# Tuning a minibinder against phosphoglycerate mutase

The starting design was a 72-residue minibinder that laid four strands and its C-terminal loop against a bacterial 2,3-diphosphoglycerate-dependent phosphoglycerate mutase. Every structure and binding outcome described here was computed rather than measured.

Target sequence: MTIELYLIRHGIAAEPEAYTNDEERPLTSKGHQKTTKVGKQLRDKGLHFDLILTSPLVRARETAAILQQIGLGSQVEDFPSLAPEGNIQTWVTWLQERQEYSTGNECLALVGHQPDLANWAETLVWGEAQNKLILKKAGVIGLILPERGTPIGYSQLFLLTSPKWLI

Starting design: MEDFEDRILPLPEGNIVQIDGDKEENKVYLDFPYDGKQYEANVTPEEGEEMLKLKKDPDALLKWLLERAYPA

Predicted starting complex, target first:
């Protein structure tokens, strides 16, 4: 049983001057367009997410909604630990519980923020954040997780790409 | 006018600023790490050209960015 994990940074968001609360800043028109193009490329390459978890911030939820609308995945859920400064261990616990009931290969997407997603990827691959991976807005990291046990330090990165390389 | 699409410039301590252009909205999007957090700024192409004059001075570039940045 193999789990593929895709970490996707939200698209370009509106400037804060128009929005009292940072968590409410939406995607710009450009952010929506680039996210749509990235998602269609992933879909056209045959990718489908069994579950999309998203940061509850509007710009992340809108990114996840785009992925859903173009057919990349039918289930989208808010996951508060994907908000900025969220704790990867909460997600690891969730994953391990999910693995107990899993019966086949699975493809998961996490929609979130920098530096958190890059730090999570590094923690999964090497056991700790290293500030070496650069993830652009609407960019994608792909990982293969171990079938059982902690994914921290035991995962393999197979993809790190920006929108320019996909679209 | 400079092409800002998908560029990077060096910042102190091995960091970089990511630069992307939007000709239709006449904007340059800037995106960089600082003090364990990610920041961004949206500037005009004219300001972007001013920024490029600092490309060989990472400390000055970071100062210029922080004066215009907000949390990403």
């Amino acid at each position: 049983m193999t789990i593929e994990l895709y970490l996707i940074r939200h698209g370009i968001a509106a400037e804060p001057e128009a929005y009292t609360n940072d968590e409410e800043r939406p995607l710009t028109s450009k952010g929506h367009q680039k996210t749509t193009k990235v998602g269609k490329q992933l879909r056209d390459k045959g990718l489908h997410f069994d579950l999309i978890l998203t940061s509850p911030l509007v710009r992340a939820r809108e990114t996840a909604a785009i992925l859903q609308q173009i057919g990349l995945g039918s289930q989208v859920e808010d996951f508060p630990s994907l908000a900025p400064e969220g704790n990867i261990q909460t997600w690891v616990t969730w994953l391990q519980e999910r693995q107990e009931y899993s019966t086949g290969n699975e493809c998961l997407a996490l929609v979130g923020h920098q530096p958190d997603l890059a730090n999570w990827a590094e923690t999964l691959v090497w056991g700790e954040a290293q500030n070496k991976l650069i993830l652009k807005k609407a960019g994608v990291i792909g990982l293969i997780l171990p079938e059982r046990g902690t994914p921290i330090g035991y995962s393999q990165l197979f993809l790190l790409t920006s929108p320019k390389w996909l679209i | 006018m400079e092409d800002f699409e998908d560029r990077i410039l060096p910042l102190p301590e091995g960091n970089i600023v990511q630069i992307d252009g939007d000709k239709e909205e006449n904007k340059v999007y800037l995106d960089f790490p600082y003090d364990g957090k990610q920041y961004e700024a949206n500037v005009t192409p004219e300001e972007g050209e001013e920024m490029l004059k600092l490309k060989k001075d990472p400390d000055a570039l970071l100062k210029w960015l922080l004066e215009r940045a907000y949390p990403a």

Much of the interface paired acidic binder side chains with basic ones on the target. The binder's Glu5 and Asp20 formed salt bridges with target Lys34, Asp6 with target Lys136, Asp31 with target Arg9, and Glu40 with target Arg25 and Lys137. Binder Ile16 and Gln18 rested against target Ile134, and binder Tyr29 against target Ile12. The binder's Lys27, Asn42 and Tyr70 gathered around target Glu15, while the backbone of its last residue, Ala72, hydrogen-bonded to target Arg25 and Arg59.

Each variant was built on and compared with the best design so far, called the template.

## Variant 1: Q18N

For the Q18N variant, the interface was predicted to bind about as well as before. Gln18, on the binder's second strand, had touched target Ile134 and Lys136. Asparagine, one carbon shorter, reached only Lys136, while binder Asp31 picked up a contact with target Lys137. The template stayed as it was.

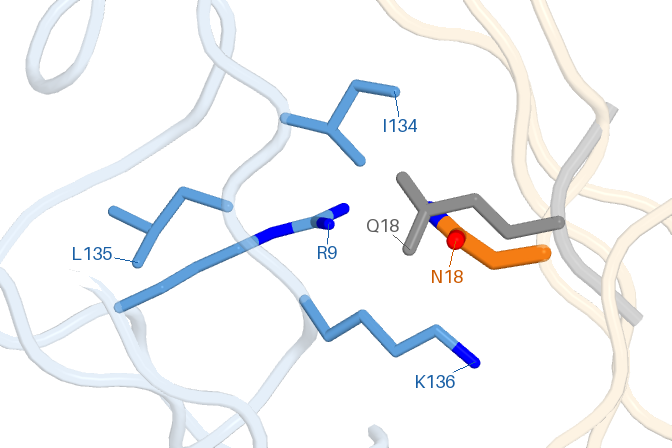
Q18N beside target Arg9, Ile134, Leu135 and Lys136, with the old side chain in gray, the new one in orange and the target's residues in blue. Each close-up shows one of several predicted models, with close polar atoms joined by dashes; the description keeps to bonds found in a majority of the models.

## Variant 2: N42I

The predicted outcome of N42I was essentially no change. On the fourth strand, isoleucine still leaned against target Glu15 but could not supply asparagine's hydrogen bond. Binder Lys27 also lost its salt bridge to that glutamate, while binder Asp6 gained one to target Lys164. The hydrogen bond appeared dispensable, and the mutation was not kept.

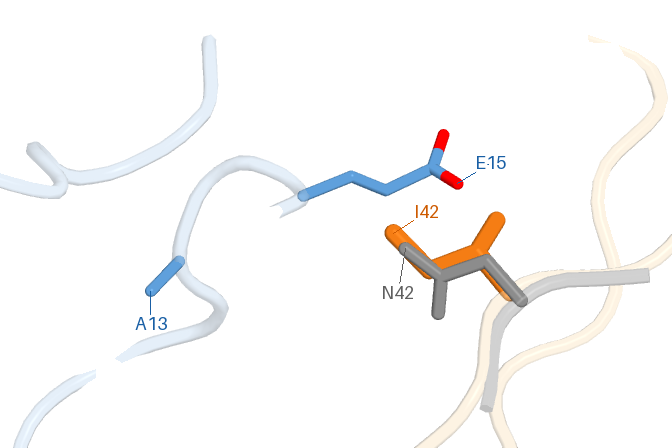
N42I with target Ala13 and Glu15.

## Variant 3: Q18M

The Q18M mutant was classified as neutral for predicted affinity. Methionine lay against target Ile134 and Lys136 just as glutamine had, suggesting that this position did not depend on an amide group. The template retained Gln18.

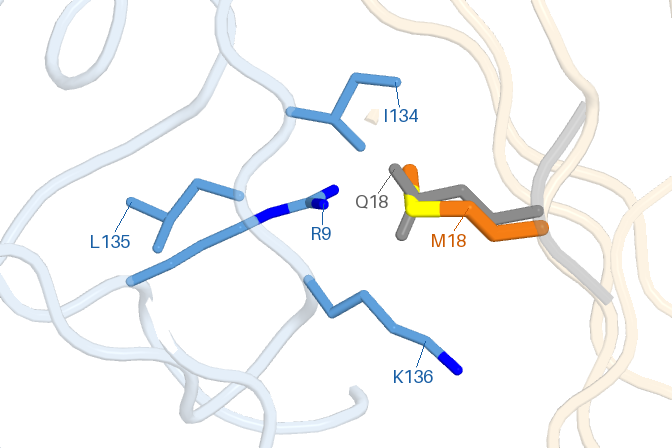
Q18M with target Arg9, Ile134, Leu135 and Lys136.

## Variant 4: A72S

With A72S, the design was predicted to bind better. The binder's terminal residue kept its backbone hydrogen bonds to target Arg25 and Arg59 and added a hydrogen bond to target Arg9. A small hydroxyl group suits such a polar, arginine-rich spot, which plausibly explained the gain.

Elsewhere, binder Asp22 gained a salt bridge to target Lys30, although binder Gly21 lost its backbone hydrogen bond to that lysine and both bridges to target Lys34 disappeared. This variant became the template.

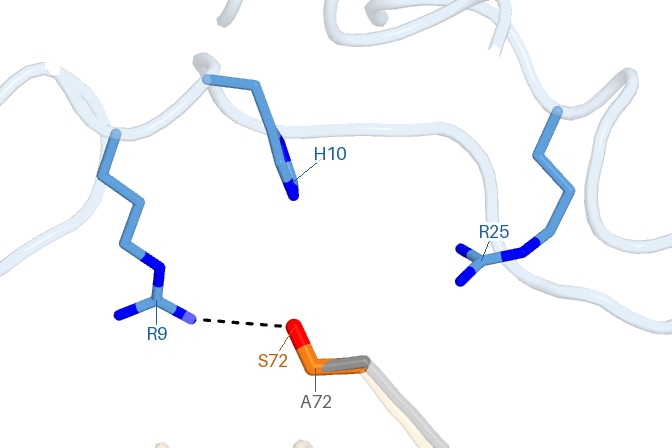
A72S with target Arg9, His10 and Arg25.

## Variant 5: D20N and G36W

The computed outcome of D20N with G36W was a large loss of engagement. Binder Asp20, on the second strand, had only grazed target Lys34, and binder Gly36, in a loop, had only brushed target Pro115. The variant could not be placed reliably on the target, so there were no new contacts to interpret. Tryptophan may have crowded the loop, but this pair could not separate that from the lost charge. Both mutations were dropped.

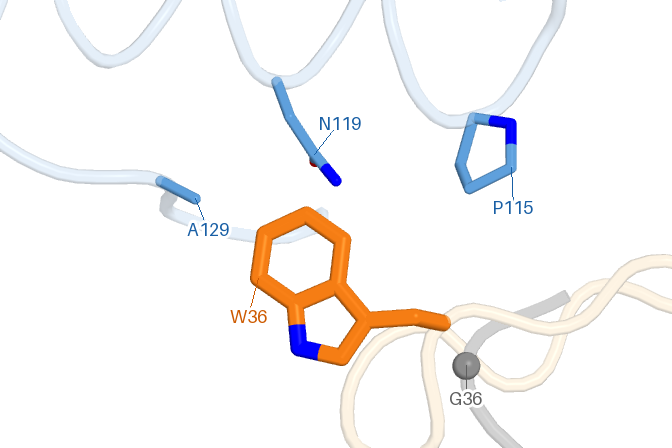
G36W with target Pro115, Asn119 and Ala129.

## Variant 6: D59E

The prediction classed D59E as affinity-neutral. Neither acid at this position on the binder's second helix made lasting contact with the target. A salt bridge appeared between binder Lys37 and target Glu85 without evident benefit, and the template was unchanged.

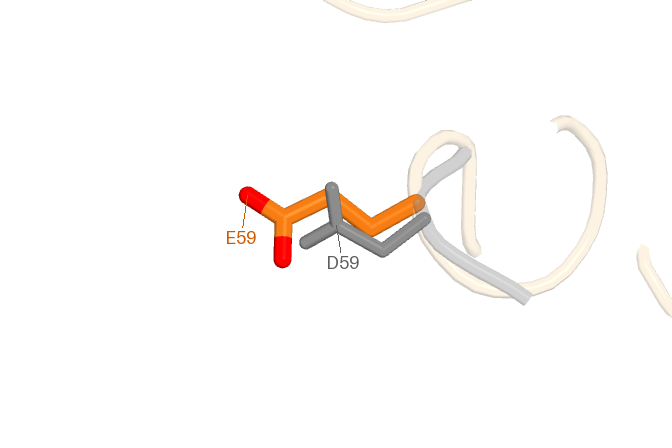
D59E, with no target residue near enough to draw.

## Variant 7: I8E

For the I8E variant, the modelled interface bound better. Ile8, on the binder's first strand, had made no consistent contact, whereas glutamate lay along target Lys136 and formed salt bridges with it and target Lys164.

The neighbouring charges rearranged as well. Binder Asp6 switched from target Lys136 to Lys34, and binder Glu5 paired with target Lys30 and Lys34. Binder Asp22 lost its bridge to target Lys30, and binder Gln18 left target Ile134. An acid between two lysines made chemical sense, though so many shifts left the cause of the gain uncertain. I8E joined A72S in the template.

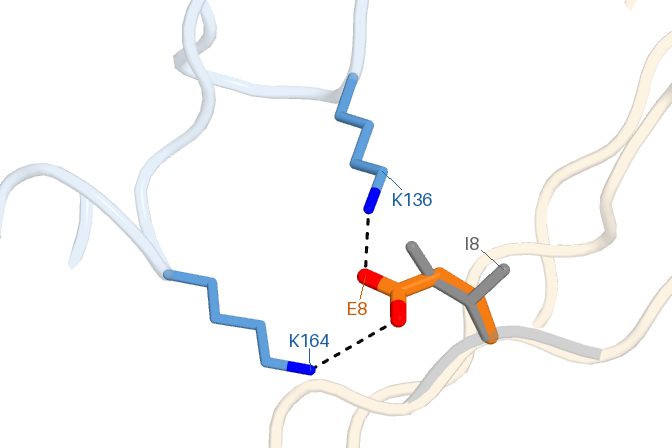
I8E with target Lys136 and Lys164, the old binder laid onto the new pose.

## Variant 8: N42E

N42E left predicted engagement about where it had been. Glutamate touched target Glu15 as asparagine had, but brought two negative charges together, and binder Lys27 lost its bridge to the same target residue. The contacts did not explain why this cost so little. The mutation was not adopted.

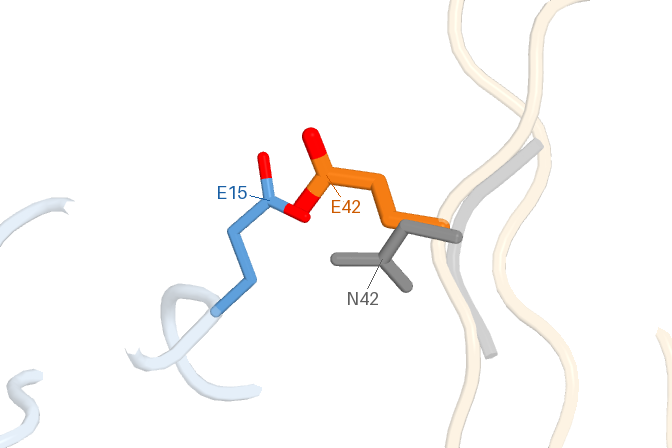
N42E with target Glu15.

## Variant 9: N42F

The N42F mutant came out as neutral in computed affinity. Its ring spread beyond target Glu15 to touch Ala14 and Pro16. In exchange, binder Tyr70 lost its packing against target Glu15, binder Glu40 its packing against target Lys137, and binder Ser72 its backbone hydrogen bond to target Arg25. These changes may have cancelled out, and the template kept Asn42.

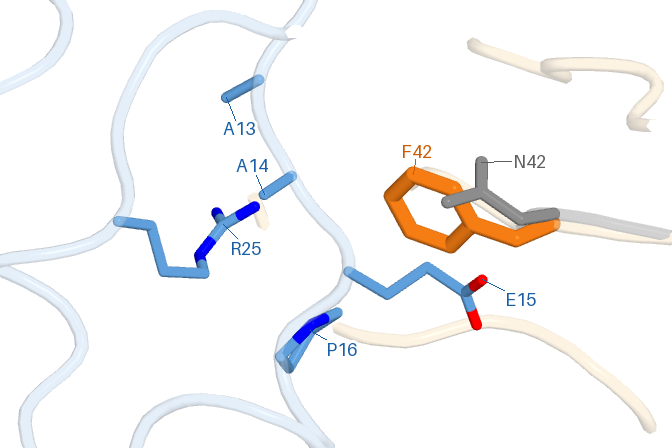
N42F with target Ala13, Ala14, Glu15, Pro16 and Arg25.

## Variant 10: G36F

With G36F, the design was predicted to bind far worse. Where the binder's loop glycine had just reached target Pro115, phenylalanine left the complex without a dependable pose, and it was discarded. A large ring probably did not fit there, or the loop needed a backbone shape that glycine adopts most easily. Either reading would also account for the variant containing G36W.

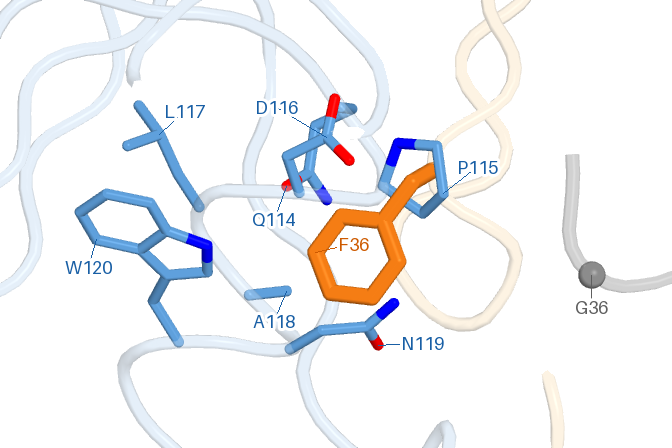
G36F laid onto the earlier design's pose, with target residues Gln114 through Trp120.

## Variant 11: D6E and Q38D

The predicted outcome of D6E with Q38D was a loss. On the binder's first strand, Asp6 had bridged to target Lys34 and touched Lys164. Glutamate gave up that bridge, settled against target Pro163 and Lys164, and hydrogen-bonded to the latter's backbone.

On the binder's fourth strand, Asp38 kept glutamine's contact with target Gln114, adding one with Pro115 and a salt bridge to Arg9. Binder Asp20 also paired with target Lys30. These richer contacts did not explain the decline, which could not be assigned to either mutation alone. Neither was kept.

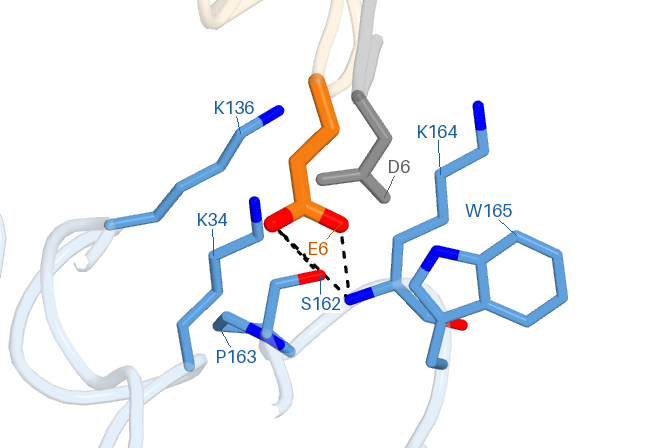
D6E with target Lys34, Lys136 and Ser162 through Trp165.

## Variant 12: E8S

E8S was classified as affinity-neutral in the prediction. Serine lost glutamate's salt bridges to target Lys136 and Lys164 and found no stable partner. Binder Asp6 returned to target Lys136, binder Gln18 to target Ile134, and binder Asp22 to target Lys30, while the bridges that binder Glu5 and Asp6 had gained with I8E vanished. The charge network apparently had more than one workable arrangement. Glu8 stayed in the template.

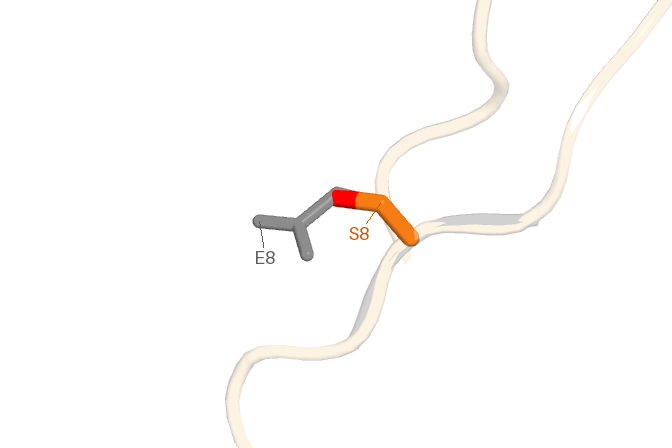
E8S, with the old binder laid onto the new pose and no target residue near enough to draw.

## Variant 13: E8D and K27Y

For the variant combining E8D and K27Y, the interface was predicted to bind far worse. The binder's shorter Asp8 lost both lysine bridges and only skimmed target Lys136. On its third strand, Tyr27 gave up lysine's bridge to target Glu15 and hardly reached target Lys30. Binder Glu5 and Gly21 lost their bonds to target Lys30, and binder Asp6 its bridge to target Lys34, although binder Gln18 regained target Ile134.

Since serine had been tolerated at position 8, the tyrosine or the combination seemed the likelier cause, but neither mutation was tested alone. Both were dropped.

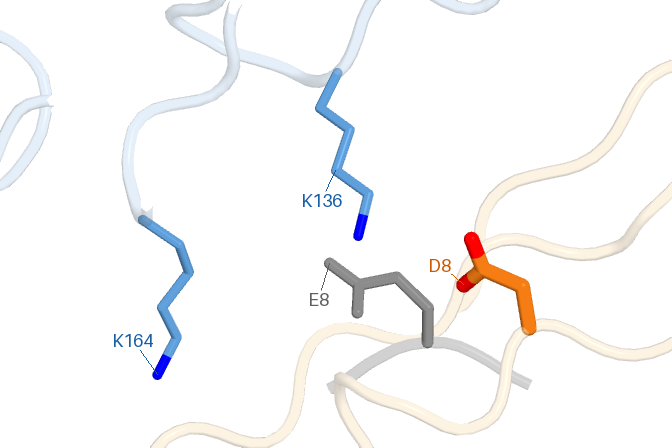
E8D with target Lys136 and Lys164.

## Variant 14: E8R

The computed outcome of E8R was no appreciable change. Arginine replaced glutamate's bridges with a positive charge near target Lys136, but binder Asp6 and Asp20 both paired with that lysine, perhaps compensating. Binder Gln18 regained target Ile134, while binder Glu5 and Asp6 lost their bridges in the target's Lys30 and Lys34 patch.

Glutamate, serine and arginine thus fared alike, so the earlier gain may have come more from replacing isoleucine with a polar residue than from particular salt bridges. The template kept Glu8.

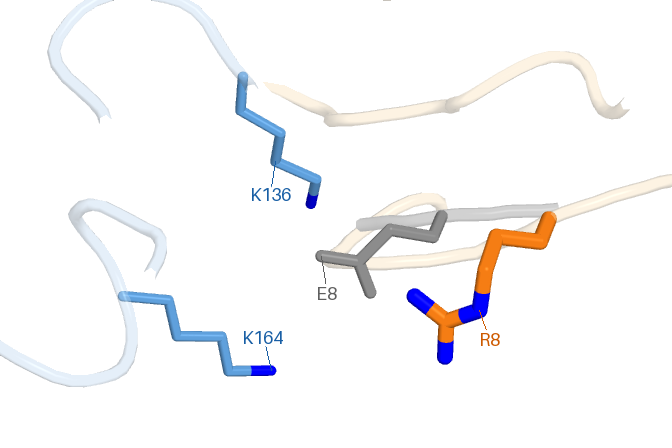
E8R with target Lys136 and Lys164.

## Variant 15: N42D and Y70F

The double mutant N42D and Y70F was predicted to be affinity-enhancing. Binder Asp42 still touched target Glu15, now with like charges close together. In the binder's terminal loop, Phe70 rested on target Glu15 and Pro16 as tyrosine had, without the hydroxyl.

Binder Ser72 recovered its hydrogen bond to target Arg9, which had lapsed in the template. A better-seated tail might have helped, but the mutated residues' own contacts did not explain the gain, and neither could be credited alone. Both entered the template.

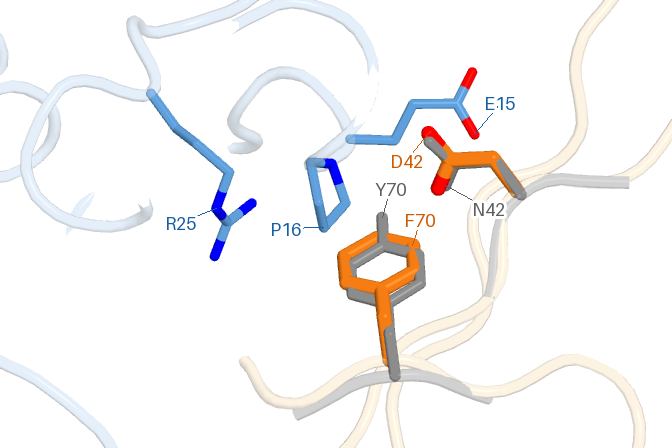
Y70F and N42D with target Glu15, Pro16 and Arg25.

## Variant 16: D22W

With D22W, the modelled interface bound far worse. Asp22, on the binder's second strand, had made only glancing contact with target Lys30, whereas tryptophan pressed against target Lys30 and Gln33. Trading a small acid for a bulky ring probably suited this polar, positively charged surface poorly. The mutation was discarded.

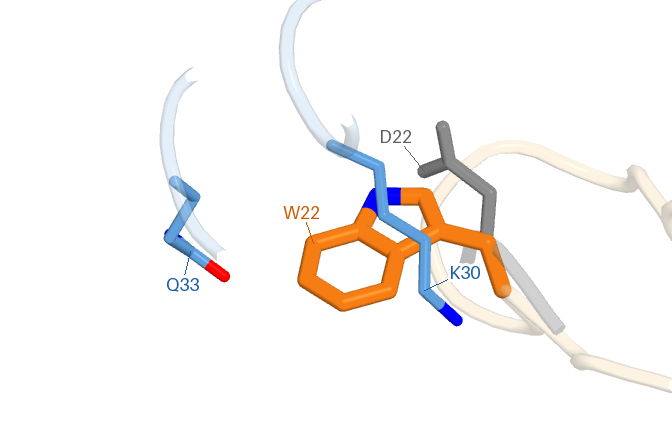
D22W with target Lys30 and Gln33.

## The final design and what the target wants

The best design was variant 15, carrying I8E, N42D, Y70F and A72S. It was predicted to bind far better than the starting design, with a confidently modelled interface.

Final design: MEDFEDRELPLPEGNIVQIDGDKEENKVYLDFPYDGKQYEADVTPEEGEEMLKLKKDPDALLKWLLERAFPS

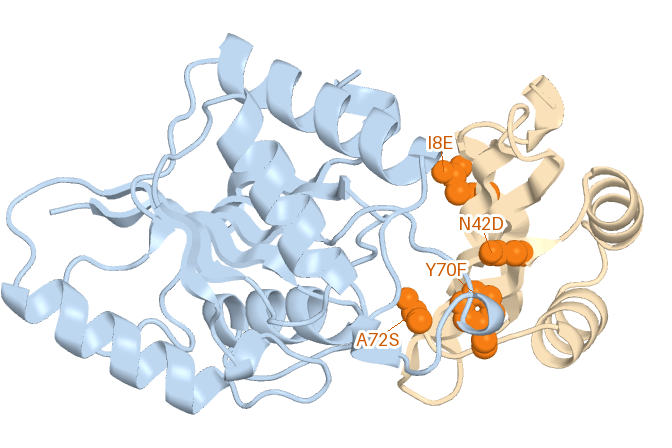
The whole final complex, with the target in pale blue, the binder in pale orange and the side chains that differ from the start as orange spheres.

The predictions favored an acidic binder face against the target's lysines and arginines. In the final model, binder Glu5, Asp6 and Asp20 shared target Lys30, Lys34 and Lys136, while binder Asp31 and Glu40 paired with target Arg9 and Lys137. Binder Lys27 supplied the opposite charge for target Glu15. Hydrophobic and aromatic packing came from binder Ile16 on target Ile134, binder Tyr29 on target Ile12, and binder Phe70 on target Glu15 and Pro16.

At binder position 72, the models preferred a small hydrogen-bonding serine within reach of target Arg9. At position 8 they accepted several polar residues, and Glu8 was not itself among the final contacts. Positions 18 and 42 were tolerant, with Asp42 tested only alongside Phe70.

The predictions argued for keeping the binder's Gly36 and Asp22 and avoiding large aromatic rings at either position. They also disfavored E8D with K27Y and, less severely, D6E with Q38D. Extra contacts alone were no guarantee of better predicted binding.